Substitutions in a minibinder against the bS18 alanine N-acetyltransferase

The target is [ribosomal protein bS18]-alanine N-acetyltransferase from Pseudomonadota.

Target sequence: MSAVPDLCEYSLRPMRRRDLVQINAIESCAYQYPWSAGIFRDCLRVGYSCWVYEAVGSVQAYAVMSIAAAECHVMNLTVNPEVHGQGVGREVLRRLIIIARDQGADTALLEARPSNHAALKLYRSEGFNELGTRKAYYPARAGREDAVILAKAL

Starting minibinder: DDAEYERRLDAKIAEVRRLRAQIAEYRAQGDSPEIAAAIRRLERQLQYALFEFMALILRYHYGDPNATFGLDWLEEQQ

Predicted starting complex, target first:
Amino acid sequence: MSAVPDLCEYSLRPMRRRDLVQINAIESCAYQYPWSAGIFRDCLRVGYSCWVYEAVGSVQAYAVMSIAAAECHVMNLTVNPEVHGQGVGREVLRRLIIIARDQGADTALLEARPSNHAALKLYRSEGFNELGTRKAYYPARAGREDAVILAKAL
Amino acid sequence: DDAEYERRLDAKIAEVRRLRAQIAEYRAQGDSPEIAAAIRRLERQLQYALFEFMALILRYHYGDPNATFGLDWLEEQQ
């Protein structure tokens, strides 16, 4: 019999510079082309809406989004692969939407790689609909991959 | 170069702070149609500035002159 993590032990809080070591470790496990710690640091400096989802001092998910002009754009939403399949990504996404709605957003937007089946499944199940495809313009990858653009009315 | 990046980043941080302060000032004045219109204009400027910042950050840290994250989307809506 396996223990099931209790989601009420997690909290969503503003990201801080001290989180960047754990975030960088997770990014490196999660992606072929991870954001560097420098990217997260500069996101904090600019004042993007940046969050970590943690339990007992351990970061398990994080997000960066912009909120302006009644829209939010979720630019990074990442769950530690070690805790995939436990509802963490869904809970963080729902919390981000509440934050964005409270700040006046009526639309949430995000992109995902077509190959990121777990993310696409999550977004579709949470009411995001495909708007279209953007030719893979994200840099530094041989054999560029398109982005699927998804949106949800809030 | 690193010094130029830091100067551009600092200038953009100041721009975002100024826009947010202006929006907050208008919100404190009430919610007339004129105030709402001013806020919408400033919010669109803030949105564009935040996408420009993401492009700047990604170009610098990845060295990709073609980083366009978010910007093409905004142009299509205009």

Every structure and change in binding described here is a computed prediction, not a measurement.

The first round tries R20H in the binder's first helix, with the starting design as the baseline. Here's the takeaway: predicted binding holds steady. The arginine hydrogen-bonds to the backbone of target G47, in a loop, whereas the shorter histidine makes no lasting contact. That bond apparently adds little, and the baseline keeps R20.

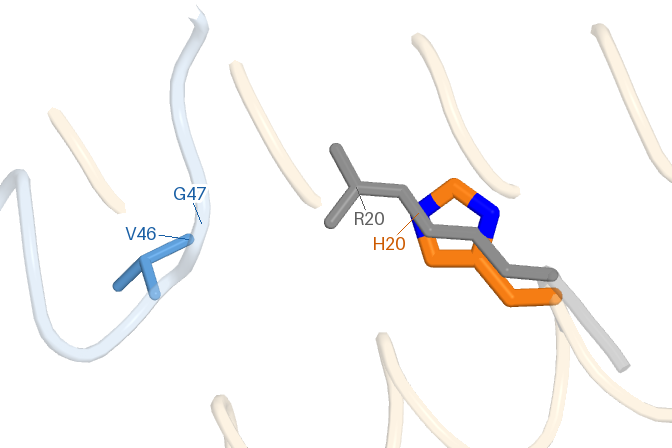
R20H beside target V46 and G47, with the old side chain in gray, the new one in orange and target residues in blue. Each close-up shows one of several predicted models, with close polar atoms joined by dashes; the text counts only contacts that most of the models share.

Next is E43R, in the binder's second helix, and its predicted effect is that binding gets weaker. Glutamate rests against target A69 and hydrogen-bonds to its backbone. Arginine keeps the contact without the bond, and binder F53 separates from target Y48. A longer, oppositely charged side chain may sit poorly against this loop. E43 stays.

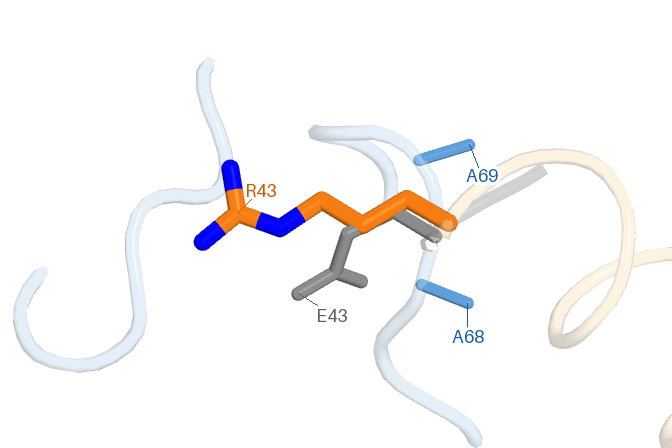
E43R with target A68 and A69.

The R20K variant is compared with the baseline, and its predicted binding is equivalent. Lysine preserves the positive charge but only grazes target G47, giving up the hydrogen bond. Elsewhere, binder L58 meets target W35 while binder F53 leaves target Y48. Again the bond to G47 looks dispensable, though there is no gain to carry forward.

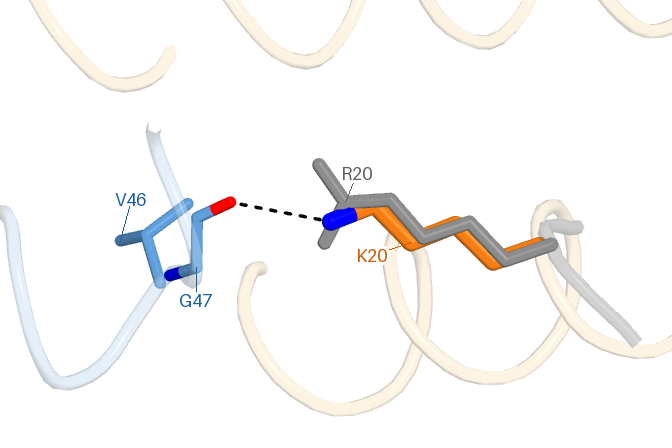
R20K with target V46 and G47.

For E43S, the takeaway is that modelled binding stays about level. Serine still touches target A69 but lacks the backbone bond. Binder D72 gains a salt bridge to target R134, binder W73 reaches target I149, and binder F53 loses target Y48. Arginine suffers the same losses, so they alone don't explain its result. Serine's small size may be easier to accommodate, or the new contacts may compensate. The baseline is unchanged.

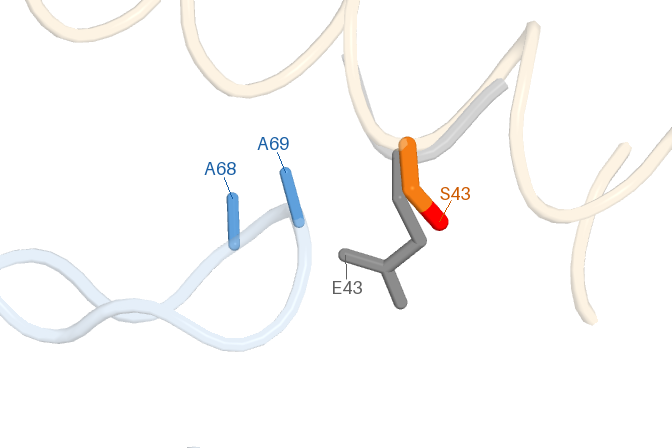
E43S with target A68 and A69.

T68D lies in the loop after the binder's second helix, and it is expected to make binding neither stronger nor weaker. Threonine only brushes target Y137, and aspartate finds no steady partner. With so little contact at stake, the added charge seems to matter little. T68 is retained.

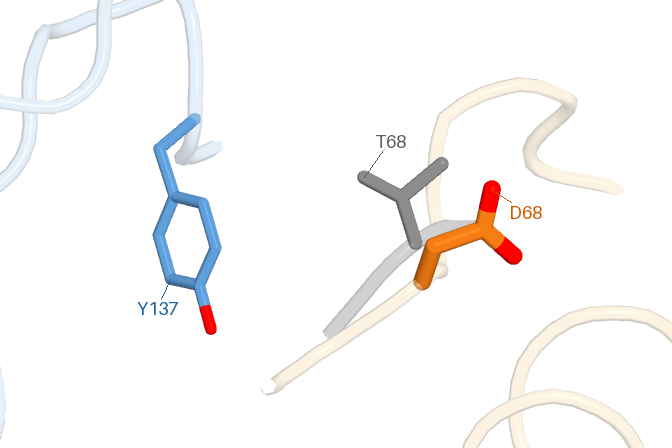
T68D with target Y137.

Set against the baseline, E43L is predicted to bind worse. Leucine has no side-chain group that can hydrogen-bond, and it only skims target A68 and A69. Farther along the helix, binder L50 trades target S66 for V46, and binder F51 loses target M75. Two alanines might look like a home for a hydrophobic residue, but leucine appears to give up a polar contact for almost no packing. It is dropped.

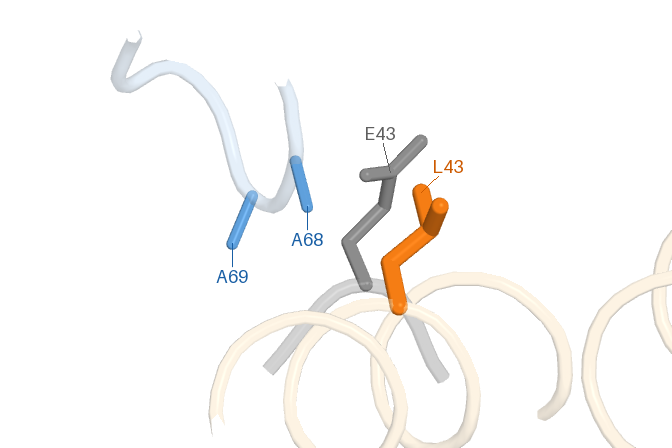
E43L with target A68 and A69.

Here's the takeaway for E43F: computed binding deteriorates. The ring does lie against target A69, but the backbone bond is gone, the binder shifts on the target, and binder F51 again parts from target M75. This suggests that fitting a bulky group here disturbs the rest of the helix. Glutamate remains.

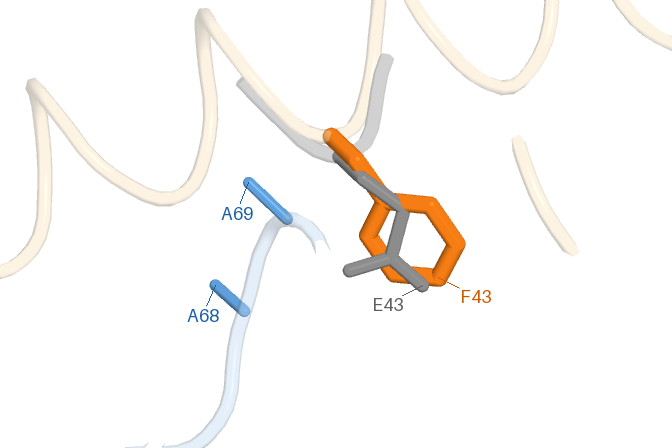
E43F with target A68 and A69.

The expected effect of I13Q, in the binder's first helix, is little change in binding. Isoleucine lies against target R45 and V46, both in a helix. Glutamine lets go of V46 but stays on R45 and hydrogen-bonds to its backbone. Binder M54 also gains target C43, while binder F53 loses target Y48. The polar gain may roughly offset the lost packing, and the baseline stands.

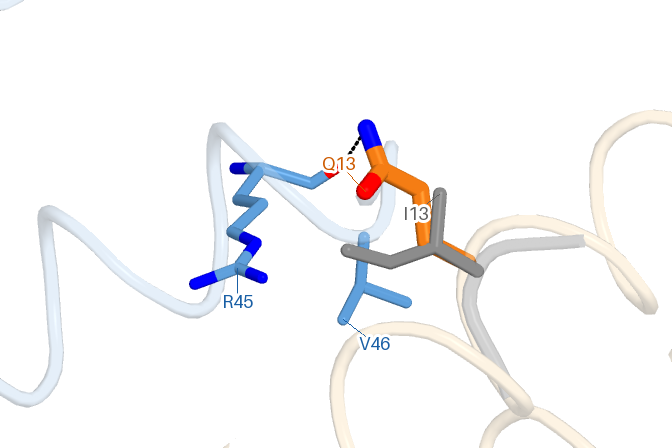
I13Q with target R45 and V46.

The next round compares Y62M, at the end of the binder's second helix, with the baseline. Its predicted binding is better. Tyrosine hydrogen-bonds to the backbones of target P34 and W35 and leans on target W35 and I39. Methionine forfeits those bonds, keeps I39 and reaches target Y33. In addition, binder L58 settles against target W35 and binder W73 against target I149. A flexible nonpolar chain plausibly fits this largely hydrophobic patch better than a rigid ring, and the lost bonds may have been worth little, since water can also satisfy exposed backbone. Y62M joins the baseline.

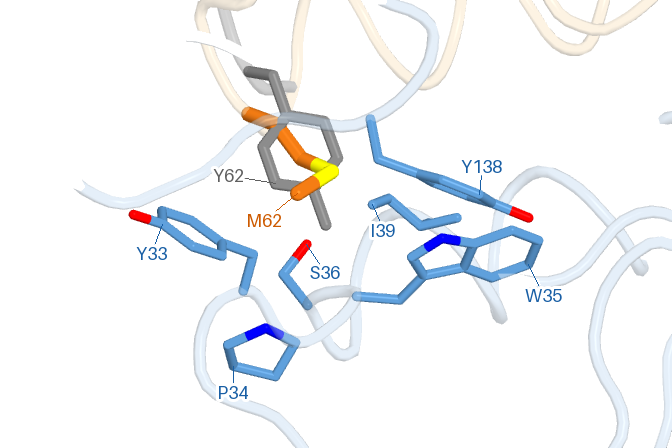
Y62M with target Y33, P34, W35, S36, I39 and Y138.

For W73Q, in the binder's trailing loop, the takeaway is that predicted binding matches the new baseline. Tryptophan contacts target L109, L131, R134 and I149. With glutamine the binder repositions, and the residue instead lies against target Y31 and W35, with a backbone hydrogen bond to Y31. The tail seems to have more than one comparable resting place. W73 is kept.

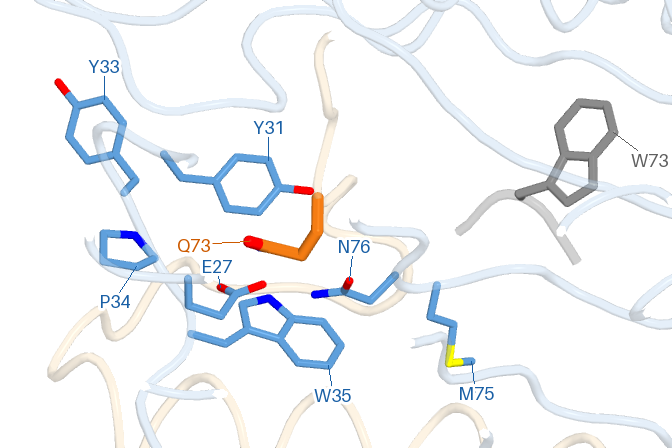
W73Q, with the old binder overlaid on the new pose, near target residues including Y31, Y33, P34 and W35.

N66D, in the same loop, is expected to leave binding about where it is. Asparagine makes glancing contact with target R144, and aspartate forms a backbone hydrogen bond with it as the binder shifts. An acid near an arginine might suggest a salt bridge, but none appears at this position. The substitution is not carried forward.

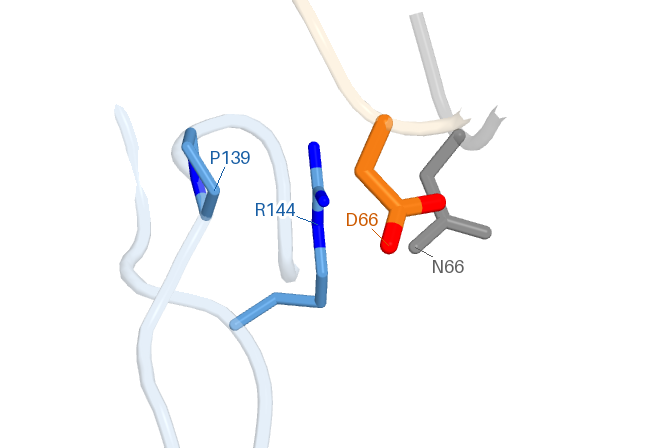
N66D with target P139 and R144.

Compared with the baseline, E43I is predicted to bind far worse. Isoleucine touches target A69 without the hydrogen bond. Along the second helix, binder Q47, F51 and M62 lose their contacts with target A69, M75 and Y33 respectively, although binder F69 gains target Y137. Isoleucine branches close to the backbone, which may make it especially awkward here and unseat the helix. E43 stays.

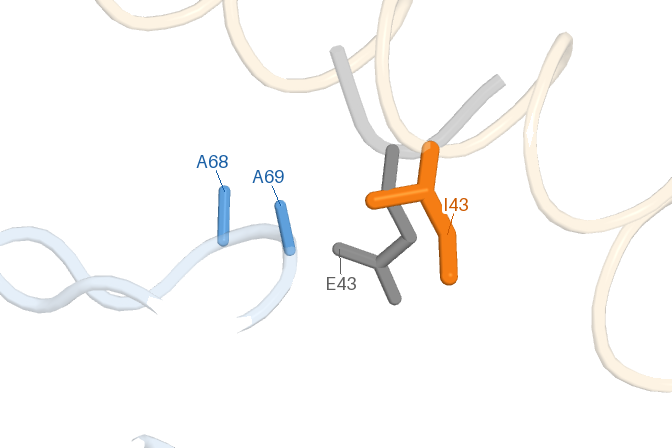
E43I with target A68 and A69.

Here's the takeaway for I13L: modelled binding improves. Leucine touches the same target residues as isoleucine, R45 and V46, but the binder sits differently. Binder F53 gains target D42, binder L9 loses it, and binder F51 leaves target M75. These contacts don't clearly explain the gain, though leucine's shape or stronger preference for helices may help. The result also cautions against blaming the earlier setbacks at binder position 43 on the lost M75 contact alone. The baseline now carries I13L and Y62M.

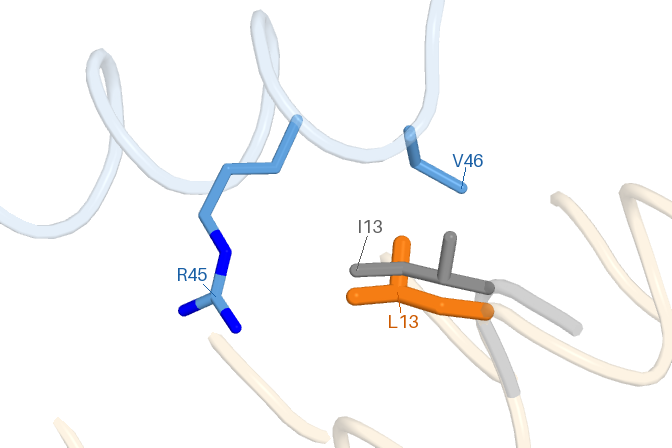
I13L with target R45 and V46.

The likely effect of M62T is that predicted binding gets weaker. Methionine spans target Y33 and I39, while the short, branched threonine scarcely reaches I39. Binder V16 also loses target V46, and binder R20 loses its bonds to the backbones of target V46 and G47. Binder L9 gains target D42 and R45, and binder F51 regains target M75, evidently without making up the difference. Reach and nonpolar surface seem to matter at this position, so M62 stays.

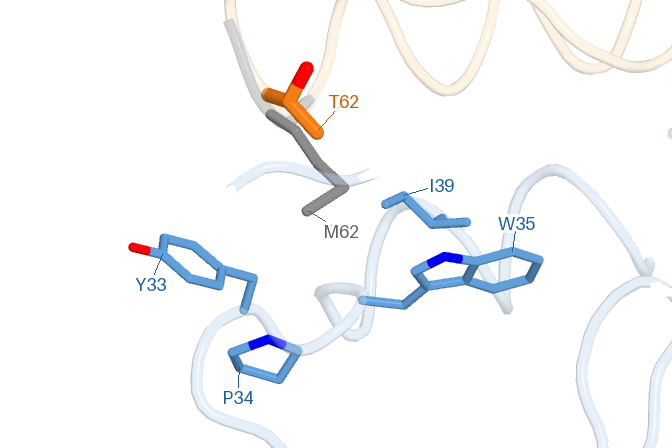
M62T with target Y33, P34, W35 and I39.

E76A, near the binder's C terminus, is weighed against the baseline, and its computed binding is equivalent. The binder's placement changes, but neither glutamate nor alanine holds a contact with the target, which probably explains why the charge is expendable. The baseline keeps E76.

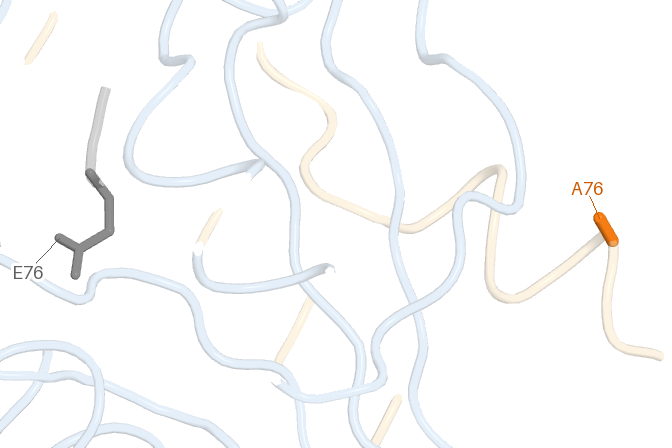
E76A, with the old binder overlaid on the new pose and no target residue near enough to draw.

For E76G, the takeaway is that predicted binding holds steady. The binder shifts again, and glycine, like glutamate, has no consistent target partner. Extra backbone freedom this far along the tail appears to make little difference, and the substitution is left out.

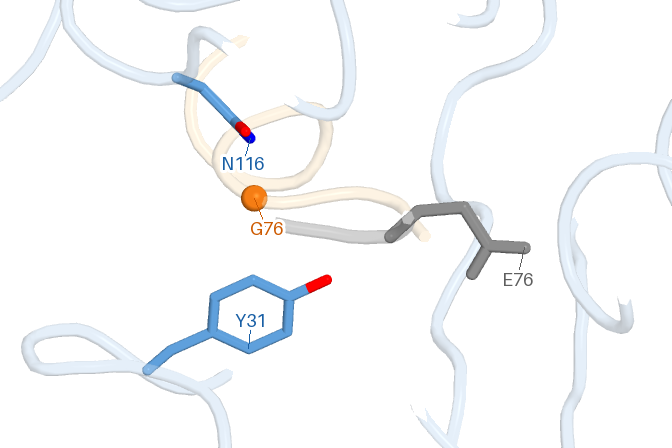
E76G, with the old binder overlaid on the new pose, alongside target Y31 and N116.

The best design of the series combines I13L and Y62M, and it is predicted to bind far better than the start, with a confidently modelled interface.

Final sequence: DDAEYERRLDAKLAEVRRLRAQIAEYRAQGDSPEIAAAIRRLERQLQYALFEFMALILRYHMGDPNATFGLDWLEEQQ

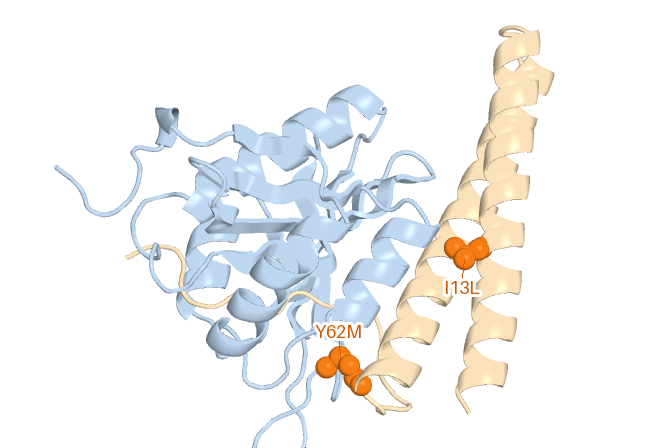
The whole final complex, with the target in pale blue, the binder in pale orange and the side chains changed by I13L and Y62M as orange spheres.

Overall, the predictions favor a two-helix face with a hydrophobic center and polar edges. Binder L50, F53, M54, I57 and L58 cover a patch that includes target W35, I39, V46, Y48 and M75, with binder F51 and F69 against target H73. Around them, binder E6 and D10 form salt bridges with target R45, binder Y5 and H61 hydrogen-bond to target D42, and binder Q47 bonds to target E71. None of these binder positions is varied here, so their importance is inferred from the modelled structure.

Among the binder positions tested, the predictions favor leucine at 13, against target R45 and V46, and a long, flexible nonpolar side chain at 62, where methionine fares better than tyrosine or threonine against target Y33 and I39. At 43, beside target A69, they favor glutamate or a small serine and disfavor arginine, leucine, phenylalanine and especially isoleucine. The substitutions tried at 20, 66, 68, 73 and 76 leave predicted binding about the same, so the fit of side chains along the helices looks more rewarding than adjusting the tail or adding hydrogen bonds for their own sake.